Interviewer: The target is a cyclic nucleotide-binding domain-containing protein from Dermacoccaceae: MSSAQLKQILAGIDLFTGLSPAAIAQIAESGSNFRSGPGSNVITEGSKDSGLRVVLQGSANVVVGGEDRGQIGVGDYVGELSMIDGAPRSATITAGPEGVETFALSPMAFMPLVRNDGDIAAALLKTLVARLRKVEAAQK

The starting binder is a nanobody: QLQLVESGGGLVQAGGSMRLSCAASRNPVIVYNGWHRQAPGKQRELVAKILYDGIYYADSVKGRFTISRDNTKNTVYLQMNSLKVEDTAVYYCAAITSNSYSLYWGQGTQVTVSS

Computed backbone of the complex, before any changes:
């Protein structure tokens, strides 16, 4: 995965809406890429290795409480809220039949960027408010 | 793009039961599942929802309707018991996905309760 391709995928994530290209670059440099072979474990439900995981290539299966929750593919992600609050993993993720490449960003790596850049913090707040307003609208 | 398709509607006698299904075309991680209804000449109203871990019912259906989800089939259900004529409406399912927080609606299924 090239650095430019990673930044393009990260820029497409709704959580990062409104972030500058420089902020996206800082995020890309603060995380790590991992490759998992077909069927291998990526994330275990209940573990405290919290944070964002973004699918860069391939696919992964999501299991919650032993039940299949389906697949996630390129550009999909899990753990974006736990990247902020550090909550334990709420799902198990296993690599799909072709394997999966993921980008991982921990709370320890992400929160300093937020604390040190008011523009990043402001953009995140606006996105979280927009999410809450969508949920409020769905209730009508 | 997520597509939602409702099924299971039709004609039923008052006091009867019916189960609606909402099948999703893909299986993204879901933040919100909801059933809404719109009776003739009325505004659309929320009937039941699953939001994160919480389940909510409108007062008019509480104790009679049950929302549930089968993740292996990408399907959300609304079990409707003790149906009343005032439950007559077009029923719509809705979903919000976690990866984009986009709100999707189905096309609706008609439920008609006869006295």
């Amino acid at each position: 995965m090239s650095s430019a391709q990673l930044k393009q995928i990260l820029a497409g994530i709704d959580l990062f809406t409104g972030l500058s290209p420089a902020a996206i670059a800082q995020i890309a440099e603060s995380g790590s890429n991992f490759r998992s072979g077909p069927g291998s474990n990526v994330i275990t439900e209940g573990s405290k290795d919290s944070g964002l995981r973004v699918v860069l290539q391939g696919s992964a299966n999501v299991v919650v409480g032993g039940e299949d929750r389906g697949q996630i593919g390129v550009g999909d992600y899990v753990g974006e809220l736990s990247m902020i609050d550090g909550a334990p993993r709420s799902a198990t993720i296993t690599a799909g039949p072709e394997g999966v490449e993921t980008f991982a960003l921990s709370p320890m790596a992400f929160m300093p960027l937020v604390r040190n850049d008011g523009d990043i913090a402001a953009a995140l707040l606006k996105t979280l408010v927009a999410r809450l307003r969508k949920v409020e609208a769905a209730q009508k | 793009q997520l597509q939602l398709v409702e099924s299971g509607g039709g004609l039923v006698q008052a006091g009867g039961s019916m189960r609606l299904s909402c099948a999703a075309s893909r299986n993204p991680v879901i933040v919100y599942n909801g059933w809404h209804r719109q009776a003739p000449g009325k505004q659309r109203e929320l009937v039941a929802k699953i939001l994160y871990d919480g389940i909510y019912y409108a007062d008019s259906v509480k104790g009679r309707f049950t929302i549930s989800r089968d993740n292996t089939k990408n399907t959300v259900y609304l079990q409707m018991n003790s149906l009343k004529v005032e439950d007559t409406a077009v029923y719509y399912c809705a979903a919000i996905t976690s990866n984009s927080y986009s709100l999707y609606w189905g096309q609706g299924t008609q439920v008609t309760v006869s006295s």

How does it sit on the target?

Designer: Every structure and outcome here comes from prediction, and none is measured. Numbering runs sequentially along each chain, with no antibody scheme.

The binder's Tyr32, His36, Leu46, Lys49, Leu51, Ile96, Tyr101 and Leu103 gather around the target's helix, between Arg131 and Gln139. On the target's strands, binder Asn27 rests against Gly70, binder Asn71 meets Asp68 and Arg69, and binder Asn99 hydrogen-bonds to Asp76.

Interviewer: What does S98P do in CDR3?

Designer: That mutant is a poorer predicted binder. Binder Ser98 only grazes target Tyr77 and Arg131, yet with proline the complex cannot be modelled reliably. Proline restricts the backbone, so it may distort the loop.

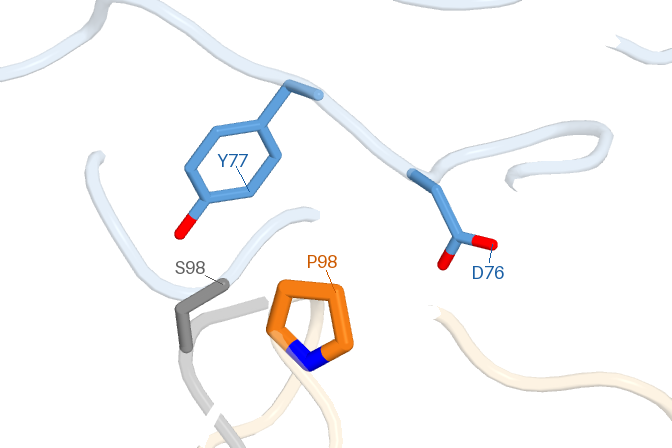
The S98P swap near target Asp76 and Tyr77, with the old side chain gray, the new one orange and target residues blue. These views use one predicted model apiece and draw its polar contacts as dashes; some don't hold up in repeat predictions, and the text doesn't count them.

Interviewer: And N99S/S100D, further along that loop?

Designer: The calculation disfavors it. In the baseline, binder Asn99 bonds to target Asp76, while binder Ser100 brushes target Asp14 and Lys134. The mutant has no dependable pose. Serine may be too short for the bond, or the new aspartate may repel the target's acids.

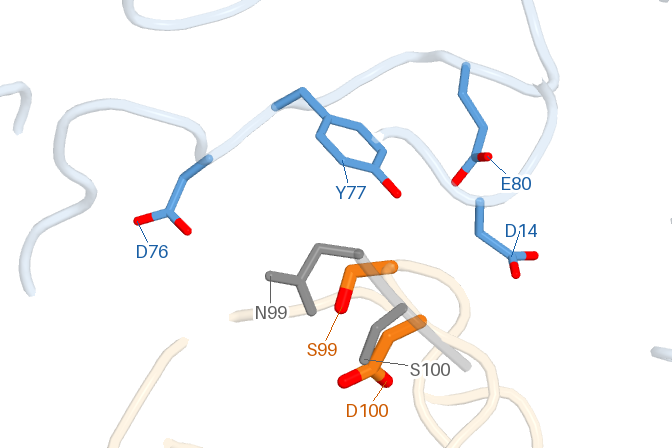
N99S/S100D with target Asp14, Asp76, Tyr77 and Glu80.

Interviewer: What about K49N/N99K?

Designer: It is predicted to bind worse. The swaps replace two hydrogen-bonding residues, CDR2's partner for target Gln139 and CDR3's for target Asp76. The binder's placement becomes uncertain, and either swap could be responsible.

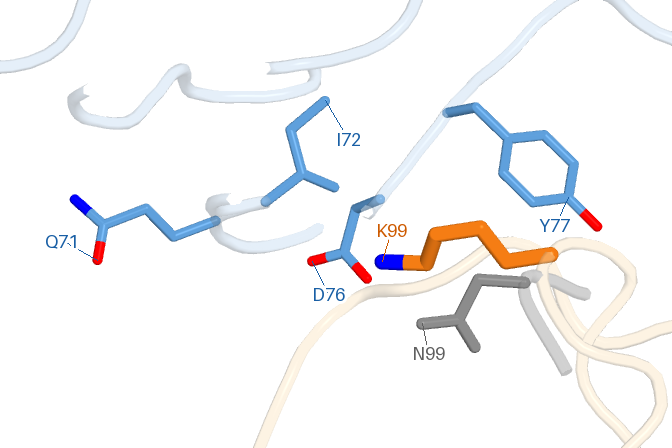
N99K with target Gln71, Ile72, Asp76 and Tyr77.

Interviewer: How does N99Y fare alone?

Designer: It is disfavored too, with no convincing placement. Since this swap stands alone, I infer that a small amide suits the site beside target Asp76 better than a bulky ring.

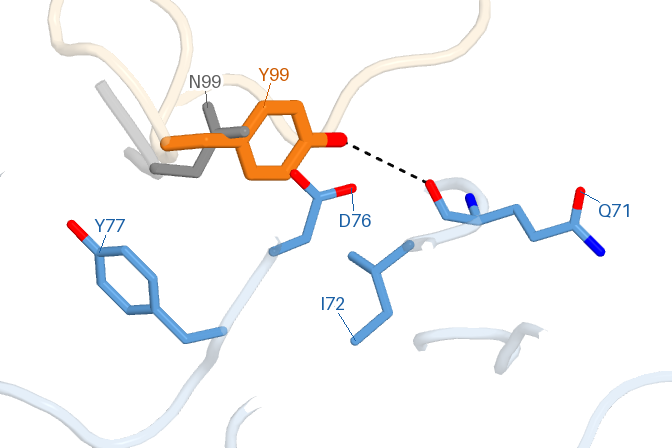
N99Y with target Gln71, Ile72, Asp76 and Tyr77.

Interviewer: What happens with N27E/S102G?

Designer: The result is a poorer predicted binder, so the start remains the baseline. There, CDR1's Asn27 lies against target Gly70, and CDR3's Ser102 skims target Lys134. The mutant's pose is too uncertain to read, though added charge or a looser loop could contribute.

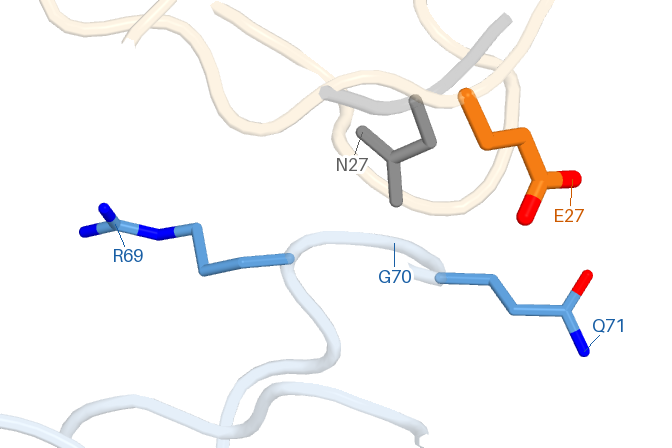
N27E with target Arg69, Gly70 and Gln71.

Interviewer: And Y32F/Y56S?

Designer: This mutant is predicted to bind far better and becomes the baseline. Without the hydroxyl, CDR1's residue 32 gives up a hydrogen bond to target Ala138's backbone, but its ring lies against target Ala138 and Gln139. Binder His36 gains a bond to target Lys140's backbone, so perhaps the helix end settles more snugly. CDR2's residue 56 has no lasting contact either way, but may share the credit.

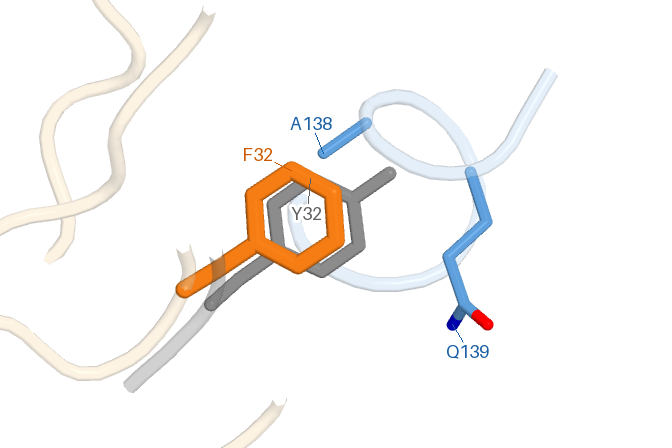
Y32F with target Ala138 and Gln139.

Interviewer: What does N33Q/G54E do on top of that?

Designer: The calculation favors it, and both swaps carry forward. Neither position, 33 in CDR1 or 54 in CDR2, consistently touches the target before or after, so contacts don't explain the gain.

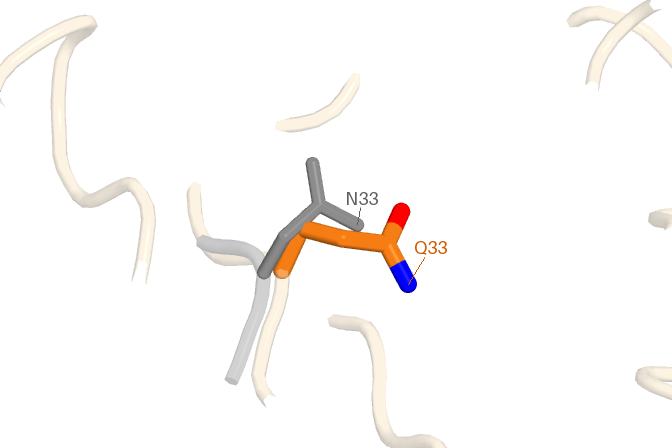
N33Q, with no target residue close enough to draw.

Interviewer: How about D53Q in CDR2?

Designer: It is predicted to bind worse. In the baseline, binder Asp53 forms a salt bridge with target Arg69, whereas neutral glutamine only grazes target Val64 and Arg69. Losing the charge pair is the likely cost.

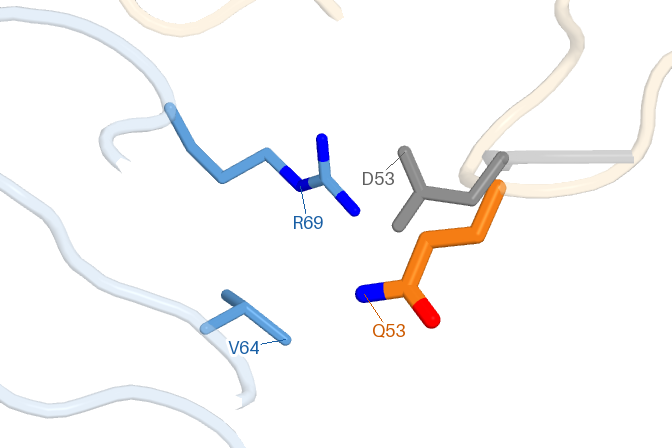
D53Q with target Val64 and Arg69.

Interviewer: And I30F in CDR1?

Designer: That gives a better predicted binder and the new baseline. Binder Ile30 lightly touches target Arg69, while phenylalanine holds no regular contact. Elsewhere, the binder's own Arg69 now leans on target Arg69, binder Leu103 reaches target Ala137, and binder Asn27 stops resting on target Gly70. The benefit looks indirect, perhaps through loop shape.

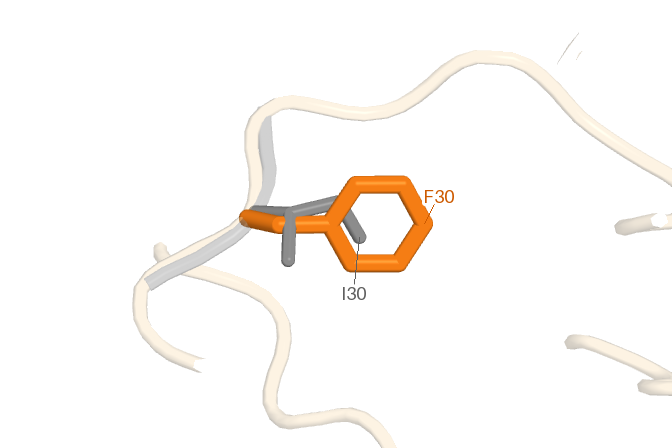
I30F, with no target residue near enough to show.

Interviewer: What comes of N27Q/L103I?

Designer: It is disfavored by the calculation. Binder Gln27 keeps the baseline's backbone-to-backbone bond with target Gln71, adding a hydrogen bond to target Asp68 and contact with target Gly70. Binder Arg69 also gains a salt bridge to target Glu67. But where binder Leu103 covers target Ala137 and Ala138, isoleucine scarcely reaches the latter, and binder Ile96 loses target Lys134. Lost helix packing may outweigh the polar gains, though neither swap is isolated.

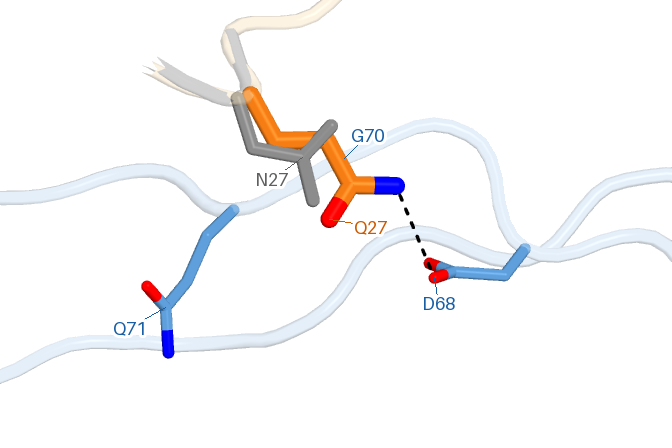
N27Q with target Asp68, Gly70 and Gln71.

Interviewer: What about N27M by itself?

Designer: It is a far poorer predicted binder. Methionine keeps the backbone bond to target Gln71 and lies against target Gly70, but binder Val29 loses that glycine, and binder Leu103 loses target Ala137. A longer side chain here may unseat other contacts.

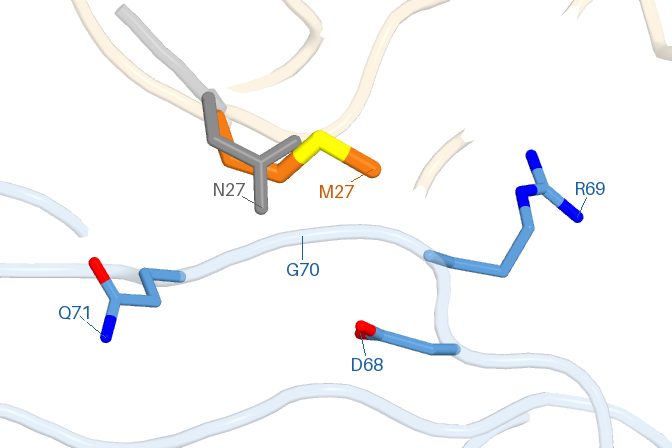
N27M with target Asp68, Arg69, Gly70 and Gln71.

Interviewer: And V29E, in the same loop?

Designer: The calculation strongly disfavors it. Binder Val29 nestles against target Val62 and Gly70, a patch probably ill suited to a charge, and glutamate finds no stable contact. Binder Asn27 also loses its bond to target Gln71, while target Arg69 loses both the salt bridge from binder Asp53 and the packing from binder Arg69. The valine seems to anchor this side.

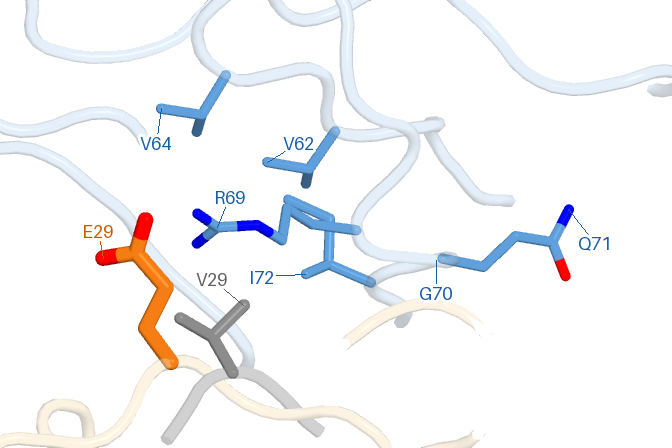
V29E with target Val62, Val64, Arg69, Gly70, Gln71 and Ile72.

Interviewer: How does F30S/S100T compare?

Designer: It is predicted to bind far worse. Binder residue 30 has no persistent contact in either form, and binder Thr100 merely brushes target Asp14 and Lys134, where serine brushes the former. Contacts explain little. Given I30F, I suspect the missing ring, but threonine may contribute.

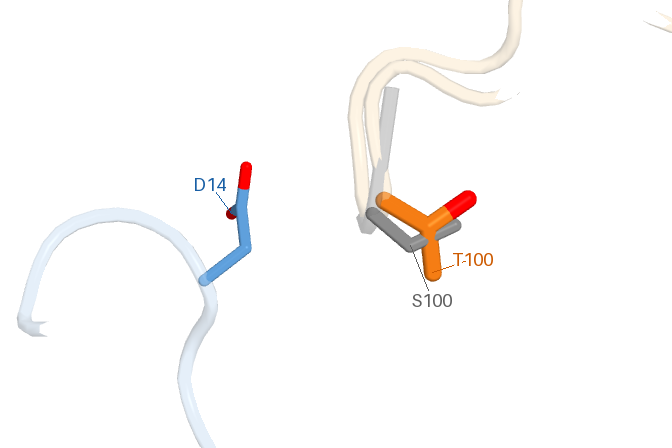
S100T with target Asp14.

Interviewer: What does F32L do?

Designer: It makes a far poorer predicted binder. Leucine still meets target Ala138, as phenylalanine does, but binder Leu103 loses target Ala137. Hydrophobicity alone seems insufficient, and the ring's size and flatness may help seat the helix.

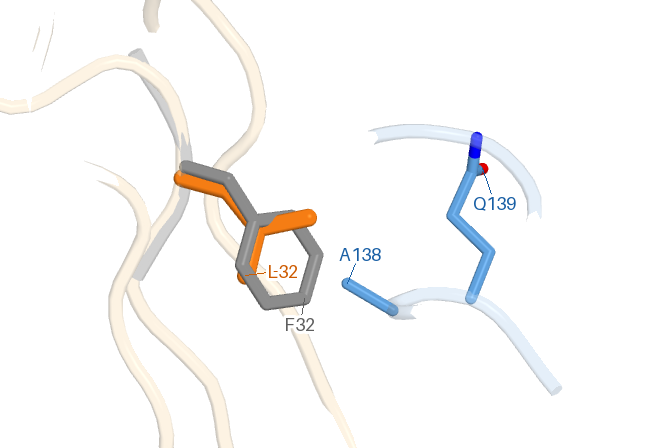
F32L with target Ala138 and Gln139.

Interviewer: And S100R?

Designer: It is predicted to bind about as well, so the baseline stays. Binder Ser100 hardly touches target Asp14, while arginine forms a salt bridge with target Asp76. The cost of ordering a long side chain and stripping its water may cancel that gain.

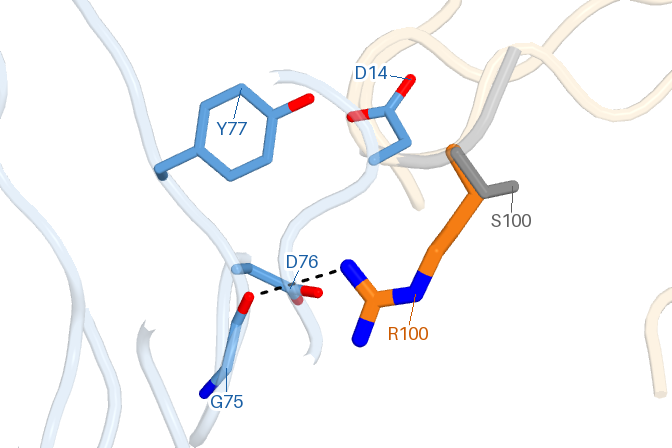
S100R with target Asp14, Gly75, Asp76 and Tyr77.

Interviewer: Which design is best overall?

Designer: The one carrying I30F/Y32F/N33Q/G54E/Y56S, a far better predicted binder than the start, with a confidently modelled interface: QLQLVESGGGLVQAGGSMRLSCAASRNPVFVFQGWHRQAPGKQRELVAKILYDEISYADSVKGRFTISRDNTKNTVYLQMNSLKVEDTAVYYCAAITSNSYSLYWGQGTQVTVSS

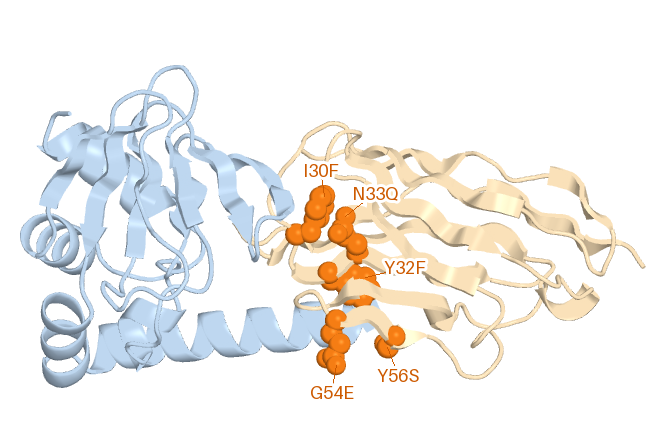
The whole final complex, with the target pale blue, the binder pale orange and side chains that differ from the start as orange spheres.

Interviewer: So what does this target want from a binder?

Designer: Along the target's helix, the predictions favor close nonpolar packing, with binder Phe32 against Ala138, supported by binder Leu51, Ile96, Tyr101 and Leu103. Binder His36 and Lys49 hydrogen-bond to the helix end. On the strands, they favor a compact hydrophobe at binder position 29 against target Val62 and Gly70, an acid at binder position 53 facing target Arg69, and short amides at binder positions 27 and 99, beside target Gln71 and Asp76. They also favor binder Phe30 and the Gln33/Glu54 pair, despite their lack of steady contacts.

In the binder, the predictions argue against proline at 98, longer side chains at 27 or 99, glutamate at 29, leucine at 32 and losing the charge at 53. They give no sure reward for an extra hydrogen bond or salt bridge, especially when existing packing is lost.